Changing a minibinder against a haloarchaeal ester cyclase, one mutant at a time

Our target was an ester cyclase from Halobacteria, and this was the chain we worked with: MASASAPTPTGNERIARRSPEEVASEGNVGLIDEICAEDVLDHSPLGEVRGRDELKAQISGLKESFSDFSATVEDAITEGDTVAMRVTLRGTHDGAFMGIEPTGKPIEVGNMVFTRIEDGVIAERWVQPDMLGMLTQLGAVEPPTA
The binder was a 78-residue minibinder, and it started out as: SFVREFLEESIDEYRELLAYGDVSSPEDREFYEAVREKVRQEIAMLEDFLRRTGGGSAVLREAAAELRAIYDELDALL

A model of the two together, with the target as the first chain:
Amino acid sequence: MASASAPTPTGNERIARRSPEEVASEGNVGLIDEICAEDVLDHSPLGEVRGRDELKAQISGLKESFSDFSATVEDAITEGDTVAMRVTLRGTHDGAFMGIEPTGKPIEVGNMVFTRIEDGVIAERWVQPDMLGMLTQLGAVEPPTA
Amino acid sequence: SFVREFLEESIDEYRELLAYGDVSSPEDREFYEAVREKVRQEIAMLEDFLRRTGGGSAVLREAAAELRAIYDELDALL
């Protein structure tokens, strides 16, 4: 199955990076109409969404929960049409999140993002943010005492 | 400096938690249960990705195997 020895990682990687860098970080949610398939599918612990409008709503909700929300791509691996990214999420907890009232506390956690590119647009994403780490930073979870 | 490095850091953190491994209090047990669920979700994501891409990334396959070992240790602890 690994028959292609020289994929075009710059092209697919560049497309995949636009979601965290331009949509999430810069707040350009309308860009989803340009960079995502009409039937884009997003898998996350916060729920699965299908279609551009639902994805826009999910990302807008995160930006309402966290001010200065940003997603920095630290590294990426491309495997054919799919890009795995190591992302750092940052923000300030200024809105309700998962039933937790605003704490004013900052977050800085890892997020594993896999993105499938089809016909030059994002067709499918898998995201796995460090939710436990985030909840710990917000004070909603207390880690064991050493 | 790529996905491999990130996954190795997470795996190291899980191993440190397992080395501490004291679940005698209800609060600590709940935390370790949350860690187990987090690891389960990461495994599911990696395995789904590998299945869809034909298993091409040796880095991600190795990470999935290490996370499964960590999951088994968490399961035994709890």
């Amino acid at each position: 199955m690994a028959s292609a020895s020289a994929p075009t990682p710059t092209g697919n990687e560049r497309i995949a990076r636009r979601s965290p860098e331009e949509v999430a970080s810069e707040g350009n949610v309308g860009l989803i109409d340009e960079i995502c398939a009409e039937d884009v599918l997003d898998h996350s612990p916060l729920g699965e969404v299908r279609g551009r409008d639902e994805l826009k709503a999910q990302i807008s909700g995160l930006k309402e929960s966290f001010s200065d929300f940003s997603a920095t791509v630290e590294d990426a691996i491309t495997e054919g049409d799919t890009v795995a990214m190591r992302v750092t999420l940052r923000g300030t907890h200024d809105g309700a999140f998962m039933g937790i009232e605003p704490t004013g506390k900052p977050i800085e956690v890892g997020n594993m993002v896999f993105t499938r590119i089809e016909d030059g647009v994002i067709a499918e994403r898998w995201v796995q943010p460090d939710m436990l780490g985030m909840l710990t930073q917000l004070g909603a979870v207390e880690p064991p005492t050493a | 400096s790529f996905v491999r490095e990130f996954l190795e850091e997470s795996i190291d953190e899980y191993r440190e938690l397992l080395a501490y491994g004291d679940v005698s209090s209800p609060e600590d047990r709940e935390f370790y249960e949350a860690v187990r669920e987090k690891v389960r979700q990461e495994i599911a994501m990696l395995e789904d990705f590998l299945r869809r891409t034909g298993g091409g990334s040796a880095v991600l396959r190795e990470a999935a195997a290490e996370l499964r070992a960590i999951y088994d240790e968490l399961d035994a602890l709890l």
Every structure and every binding outcome I describe was computed; none was measured at the bench.

The first mutant carried the substitution D28L. Binding to the target after D28L was predicted to be unchanged, tentatively, so D28 stayed. The residue sits on the binder's helix 2, where the aspartate lay against the target's P144, in a loop. The leucine rested on that same proline. A greasier side chain might have been expected to like proline, but the contact was there already, which may be why little changed.

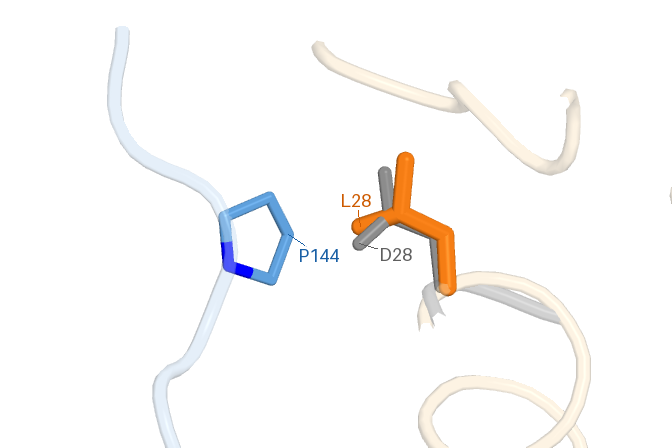
Close-up of D28L, with the old binder laid onto the new pose: old side chain gray, new one orange, target residue P144 blue. Throughout, dashed lines are the polar contacts of just the one model drawn; the text goes by what most predictions agree on, which may be fewer bonds.

Next came Y20T, on helix 1. Judged against the incumbent, Y20T was predicted to confer no change in binding, and Y20 was kept. The tyrosine had lain across the target's P144, T145 and A146, with a hydrogen bond to the backbone of T145. The much smaller threonine held no lasting contact with the target at all. Losing all that at so little predicted cost suggests this edge contributed little.

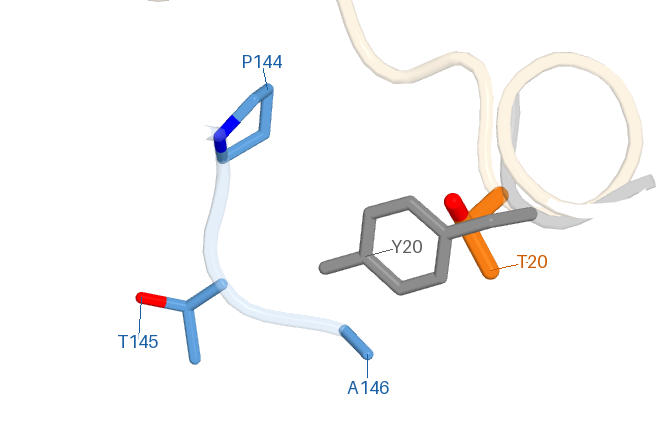
Close-up of Y20T, with target residues P144, T145 and A146.

The third mutant was F31P, in helix 2. The binder bearing F31P was predicted to underperform the incumbent, so the phenylalanine stayed. F31 had been packed among the target's L132, V141, P143 and P144, a greasy patch made by a helix and the loop near the chain's end. The proline kept only P144. The likely reason is lost hydrophobic surface, though proline also tends to disturb a helix, and this mutant can't separate the two.

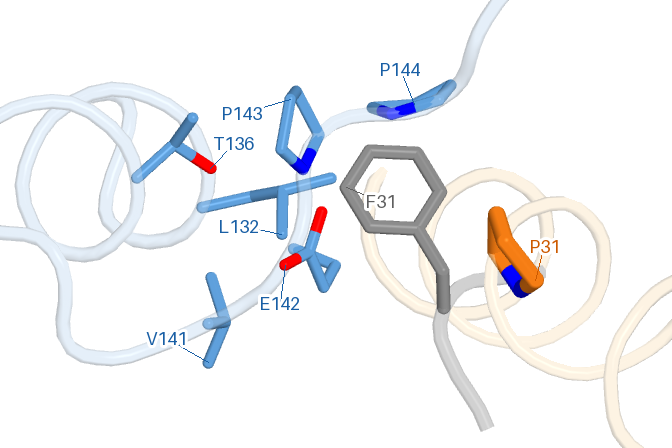
Close-up of F31P, with target residues L132, T136, V141, E142, P143 and P144.

Then E42Y, further along helix 2. With E42Y in place, the binder was predicted to bind the target more strongly than the incumbent, and the substitution was carried forward. The glutamate had only touched M112, on a target strand. The tyrosine covered M112 and Q128, and its side chain hydrogen-bonded to the backbone of Q128 and D130. A charged group beside a methionine is a poor match, so an uncharged side chain with more surface probably suited this spot better.

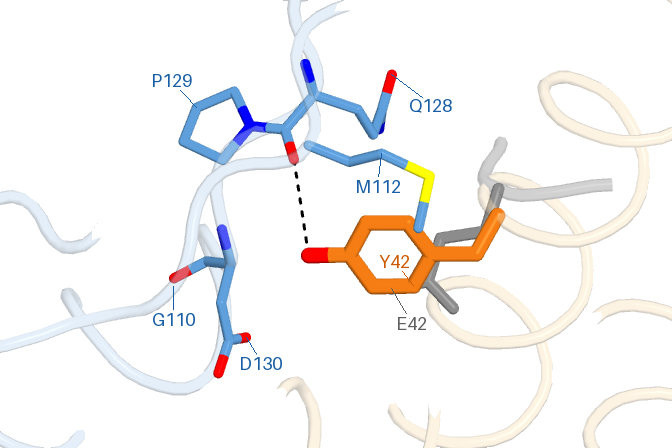
Close-up of E42Y, with target residues G110, M112, Q128, P129 and D130.

With Y42 in the incumbent, the next substitution was V35A, also on helix 2. Binding to the target after V35A was predicted to be unchanged, tentatively, and V35 stayed. The valine had packed on the target's L132; the alanine, being smaller, made only marginal contact there. Elsewhere, L17 and Y20 picked up small contacts, while V59 let go of I77. The valine's extra bulk seems to have counted for little.

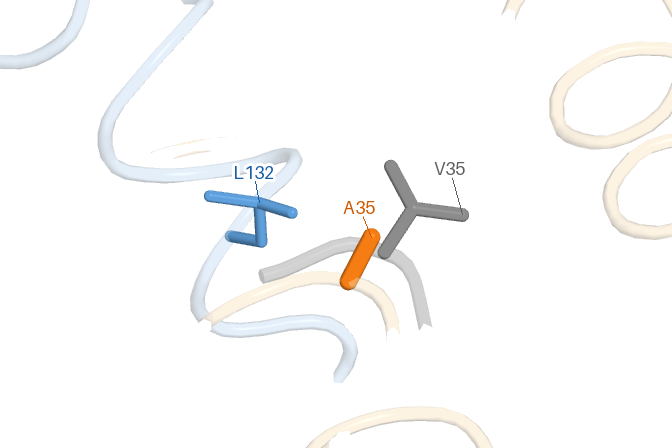
Close-up of V35A, with target residue L132.

The next mutant took us to Y32M, on helix 2 beside F31. Judged against the incumbent, Y32M was predicted to confer much weaker binding to the target, and Y32 was retained. The tyrosine's one listed contact was with P144. For the methionine, the model could not settle on a reliable placement, so we have no new contacts to read. One proline contact hardly accounts for so large a drop. Losing the aromatic ring may be part of it.

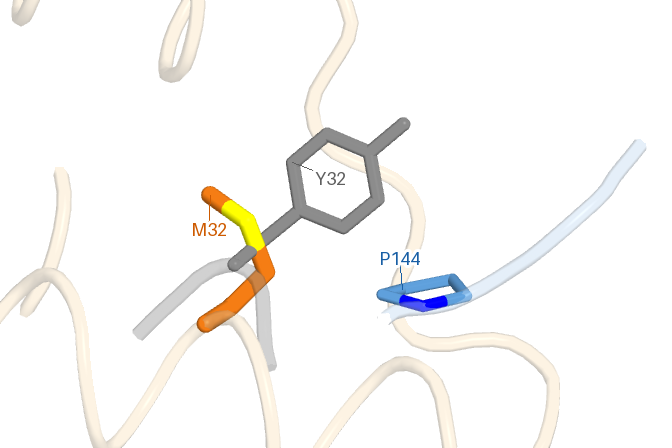
Close-up of Y32M, with target residue P144.

A triple mutant followed: E5L and F6Y on helix 1, with F49M on helix 2. The binder bearing E5L, F6Y and F49M was predicted to fall far short of the incumbent, and none of the three was kept. Before, E5 had paired its negative charge with the target's R86; F6 had packed on R86, G110, N111 and M112; and F49 had covered E79, T82 and F114. Afterward, none of the new side chains could be placed reliably. Losing the E5 salt bridge could have hurt, but the three changes came together, so the blame can't be divided.

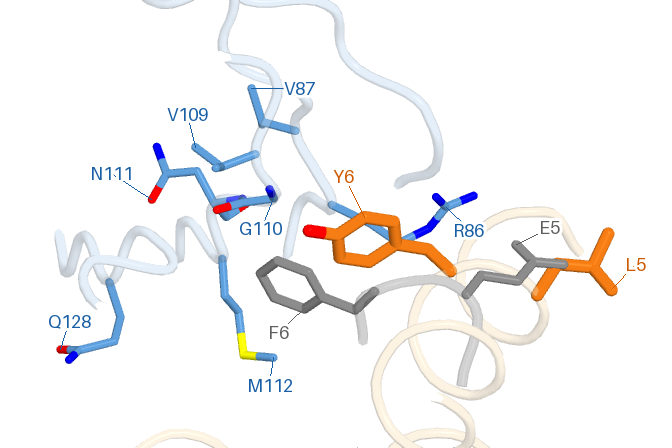
Close-up of F6Y and E5L, with the variant laid onto the earlier design's pose and target residues R86, V87, V109, G110, N111, M112 and Q128.

Back to position 31, this time with F31L. With F31L in place, the binder was predicted to bind the target less strongly than the incumbent, so F31 survived again. The leucine still packed on L132, P143 and P144, but it lost V141. Leucine is hydrophobic too, and happy in a helix, so greasiness alone didn't seem to be enough. The broader aromatic side chain probably filled this patch better.

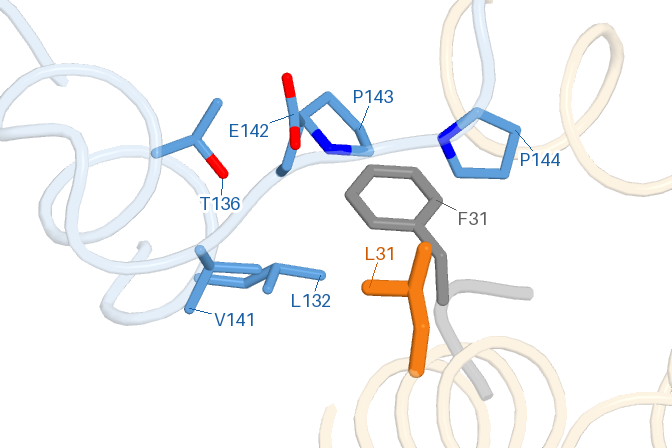
Close-up of F31L, with target residues L132, T136, V141, E142, P143 and P144.

Now K38D, in the middle of helix 2, which reversed the charge. Binding to the target after K38D was predicted to be improved, tentatively, and D38 joined the incumbent. On paper this looks backward. The lysine had made a salt bridge with the target's D130, and the aspartate gave that up to pack on L132. E5 also lost its salt bridge with R86. The whole pose shifted, though, and F2 gained A76. These contacts don't really explain the gain; what they do show is that the lysine's salt bridge wasn't essential.

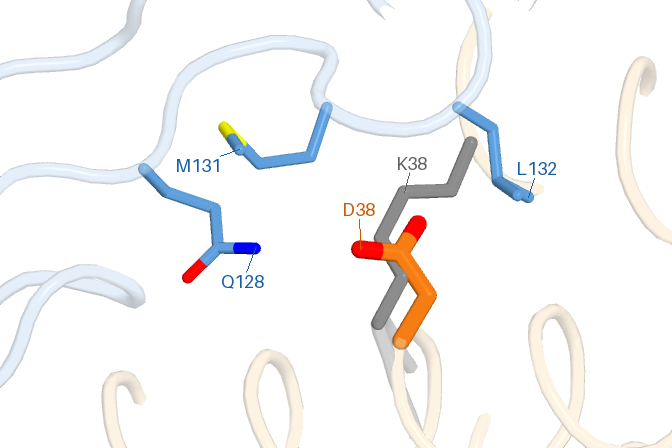
Close-up of K38D, with the old binder laid onto the new pose and target residues Q128, M131 and L132.

Y32 came up again, now as Y32K. Judged against the incumbent, Y32K was predicted to confer far weaker binding to the target, and the tyrosine stayed. Y32 had rested on P144, and the lysine kept no steady contact with the target. Y20 did gain a hydrogen bond to the backbone of P144, with no rescue in the prediction. Neither methionine nor lysine has an aromatic ring, so the ring is a reasonable suspect, although the contact list remains thin for such a large effect.

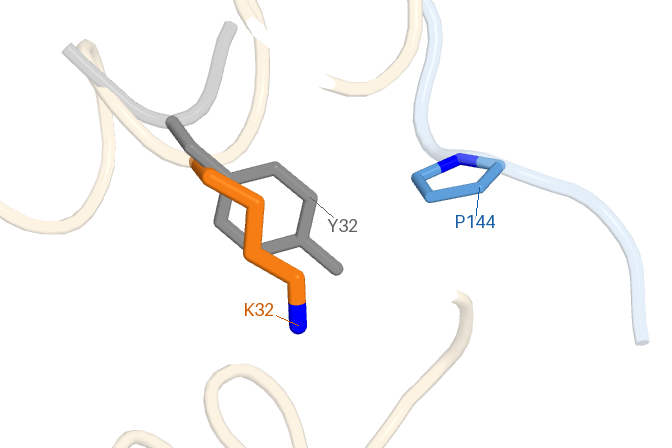
Close-up of Y32K, with target residue P144.

The next substitution was M45F, on the face of helix 2 that looks onto the target's strands. The binder bearing M45F was predicted to outperform the incumbent, and F45 was carried forward. The methionine had packed on F114, W126 and Q128. The phenylalanine kept all three and added M112 and V127. A flat aromatic side chain among aromatic and greasy neighbors is a plausible source of the gain.

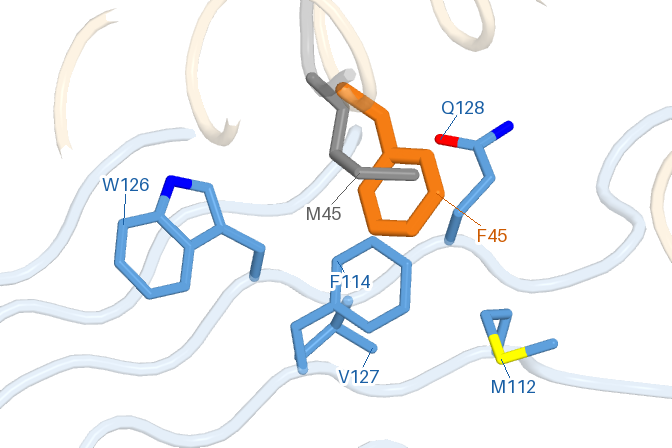
Close-up of M45F, with target residues M112, F114, W126, V127 and Q128.

Another triple mutant: F6W on helix 1, with Y42V and D48S on helix 2. With F6W, Y42V and D48S in place, the binder was predicted to bind the target more strongly than the incumbent, and all three were carried forward. F6 had packed on R86 and M112; W6 packed on M112 and Q128. V42 kept its predecessor's contact with Q128, and S48 kept the hydrogen bond to W126 without the acid's charge. Q41 also gained a hydrogen bond to Q128. The larger tryptophan may have helped, but nothing here isolates one change from the others.

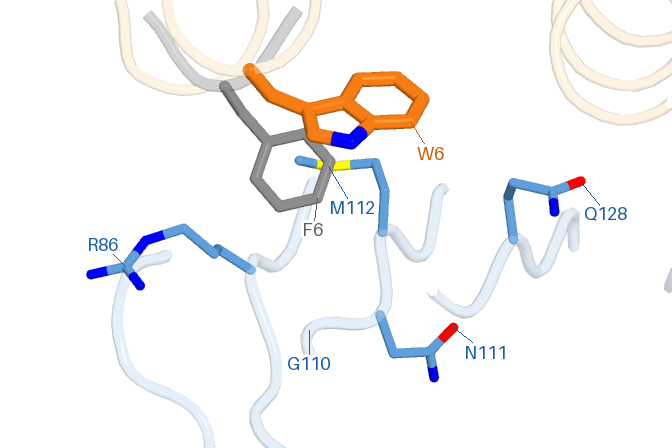
Close-up of F6W, with target residues R86, G110, N111, M112 and Q128.

On that new incumbent came D38N. Binding to the target after D38N was predicted to be unchanged, tentatively, and D38 stayed. The aspartate had packed on L132 and hydrogen-bonded to its backbone, with the like-charged D130 close by. The asparagine kept both L132 contacts, added a hydrogen bond to the backbone of M131, and removed the charge. With so much of the contact preserved, a similar result makes sense.

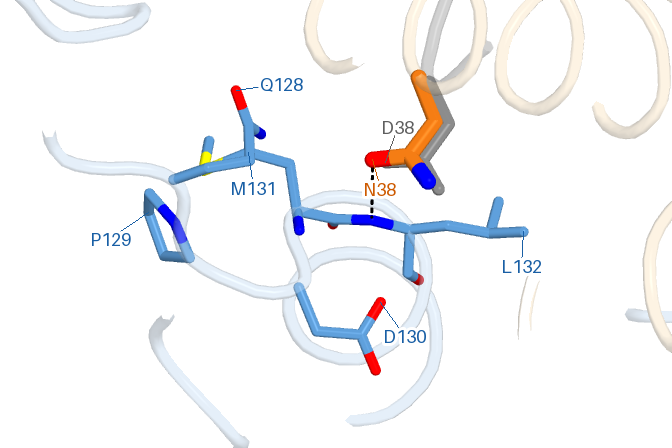
Close-up of D38N, with target residues Q128, P129, D130, M131 and L132.

Then L17M, on helix 1. Judged against the incumbent, L17M was predicted to confer no change in binding to the target, so L17 was kept. The leucine had only grazed L132, while the methionine packed on it properly. Both side chains are hydrophobic and similar in size, so one extra contact at the margin apparently wasn't worth much.

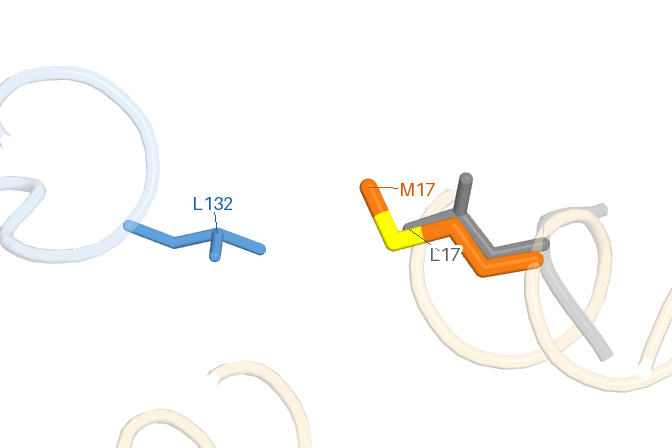
Close-up of L17M, with target residue L132.

A34I followed, on helix 2. The binder bearing A34I was predicted to perform like the incumbent, and A34 remained. The alanine had made slight contact with L132 and V141; the bulkier isoleucine packed on V141. Meanwhile, Q41 lost its hydrogen bond to Q128 and its contact with M131. Gains and losses may simply have offset each other.

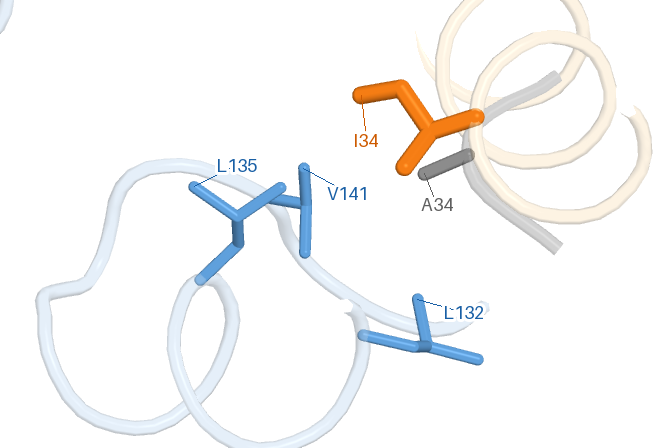
Close-up of A34I, with target residues L132, L135 and V141.

The next mutant combined Q41V, F45Y and R52F, all on helix 2. With Q41V, F45Y and R52F in place, the binder was predicted to bind the target far less strongly than the incumbent, and all three were dropped. V41 kept P45 but lost M131 and the hydrogen bond to Q128. Y45 kept most of its packing and hydrogen-bonded to the backbone of M112. F52 still lay on W126, but without a positive charge it could no longer pair with E124. That lost salt bridge is one candidate among three changes, and no more than that.

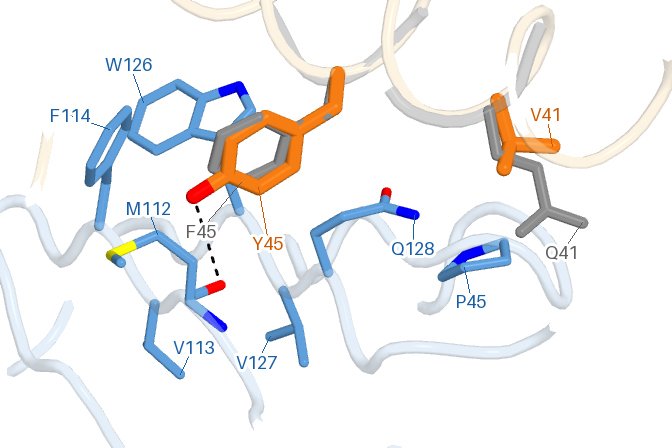
Close-up of F45Y and Q41V, with target residues P45, M112, V113, F114, W126, V127 and Q128.

One more triple: D28G, F31W and Q41Y, again on helix 2. Binding to the target after D28G, F31W and Q41Y was predicted to be unchanged, tentatively, and the incumbent stood. G28 still just grazed P144. W31 reached the same five residues as F31: L132, V141, E142, P143 and P144. Y41 held P45 and M131 but gave up the hydrogen bond to Q128. Similar aromatic packing at 31 may explain the steadiness, though offsetting effects can't be excluded.

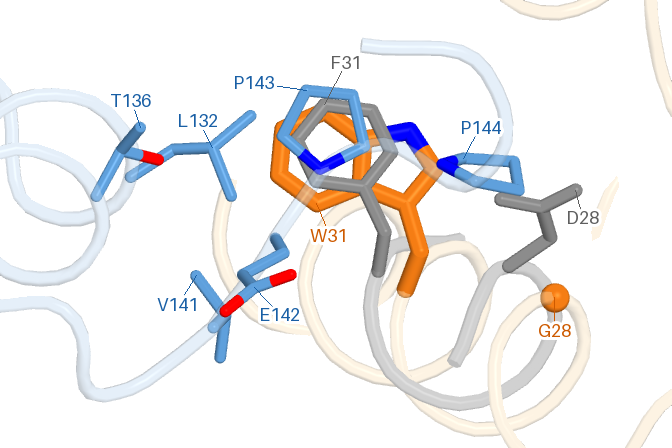
Close-up of F31W and D28G, with target residues L132, T136, V141, E142, P143 and P144.

So the best design overall was the one carrying F6W, K38D, V42, F45 and S48, predicted to bind far better than the starting design: SFVREWLEESIDEYRELLAYGDVSSPEDREFYEAVREDVRQVIAFLESFLRRTGGGSAVLREAAAELRAIYDELDALL

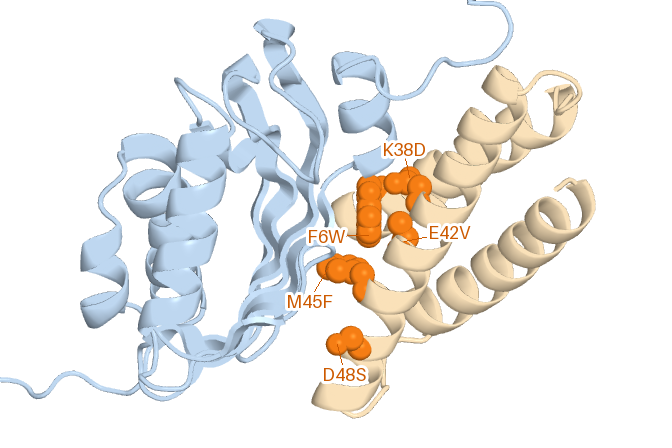
The whole final complex, target pale blue and binder pale orange, with the side chains that differ from the start as orange spheres.

What does this target seem to want? Mostly a hydrophobic helix 2 with a few well-placed polar groups, supported by helix 1. At 31, the predictions favor a large aromatic against L132, V141, P143 and P144; leucine and proline both fell short, while tryptophan held level in company. At 32, they favor keeping tyrosine and avoiding methionine or lysine, even though its contact with P144 looks modest. At 45, they favor phenylalanine over methionine, across M112, F114, W126, V127 and Q128.

At 42, an uncharged side chain is favored over glutamate: tyrosine helped by itself, and valine served within a successful triple. At 38, a short polar side chain is favored, and aspartate and asparagine came out alike. Tryptophan at 6 and serine at 48 look acceptable, but their separate worth is unknown. F2, reaching across D75 to I77, A84 to R86 and M112, and F49, on T82, F114 and W126, look like useful hydrophobic anchors, though neither was tested alone. R52 faces E124, so keeping its positive charge is sensible, if unproven.

Positions 17, 20, 28, 34 and 35 tolerated change, so they are poor places to look for large gains. And two habits are worth avoiding: trusting a salt bridge just because it is drawn, as K38 showed, and crediting one substitution for what three did together.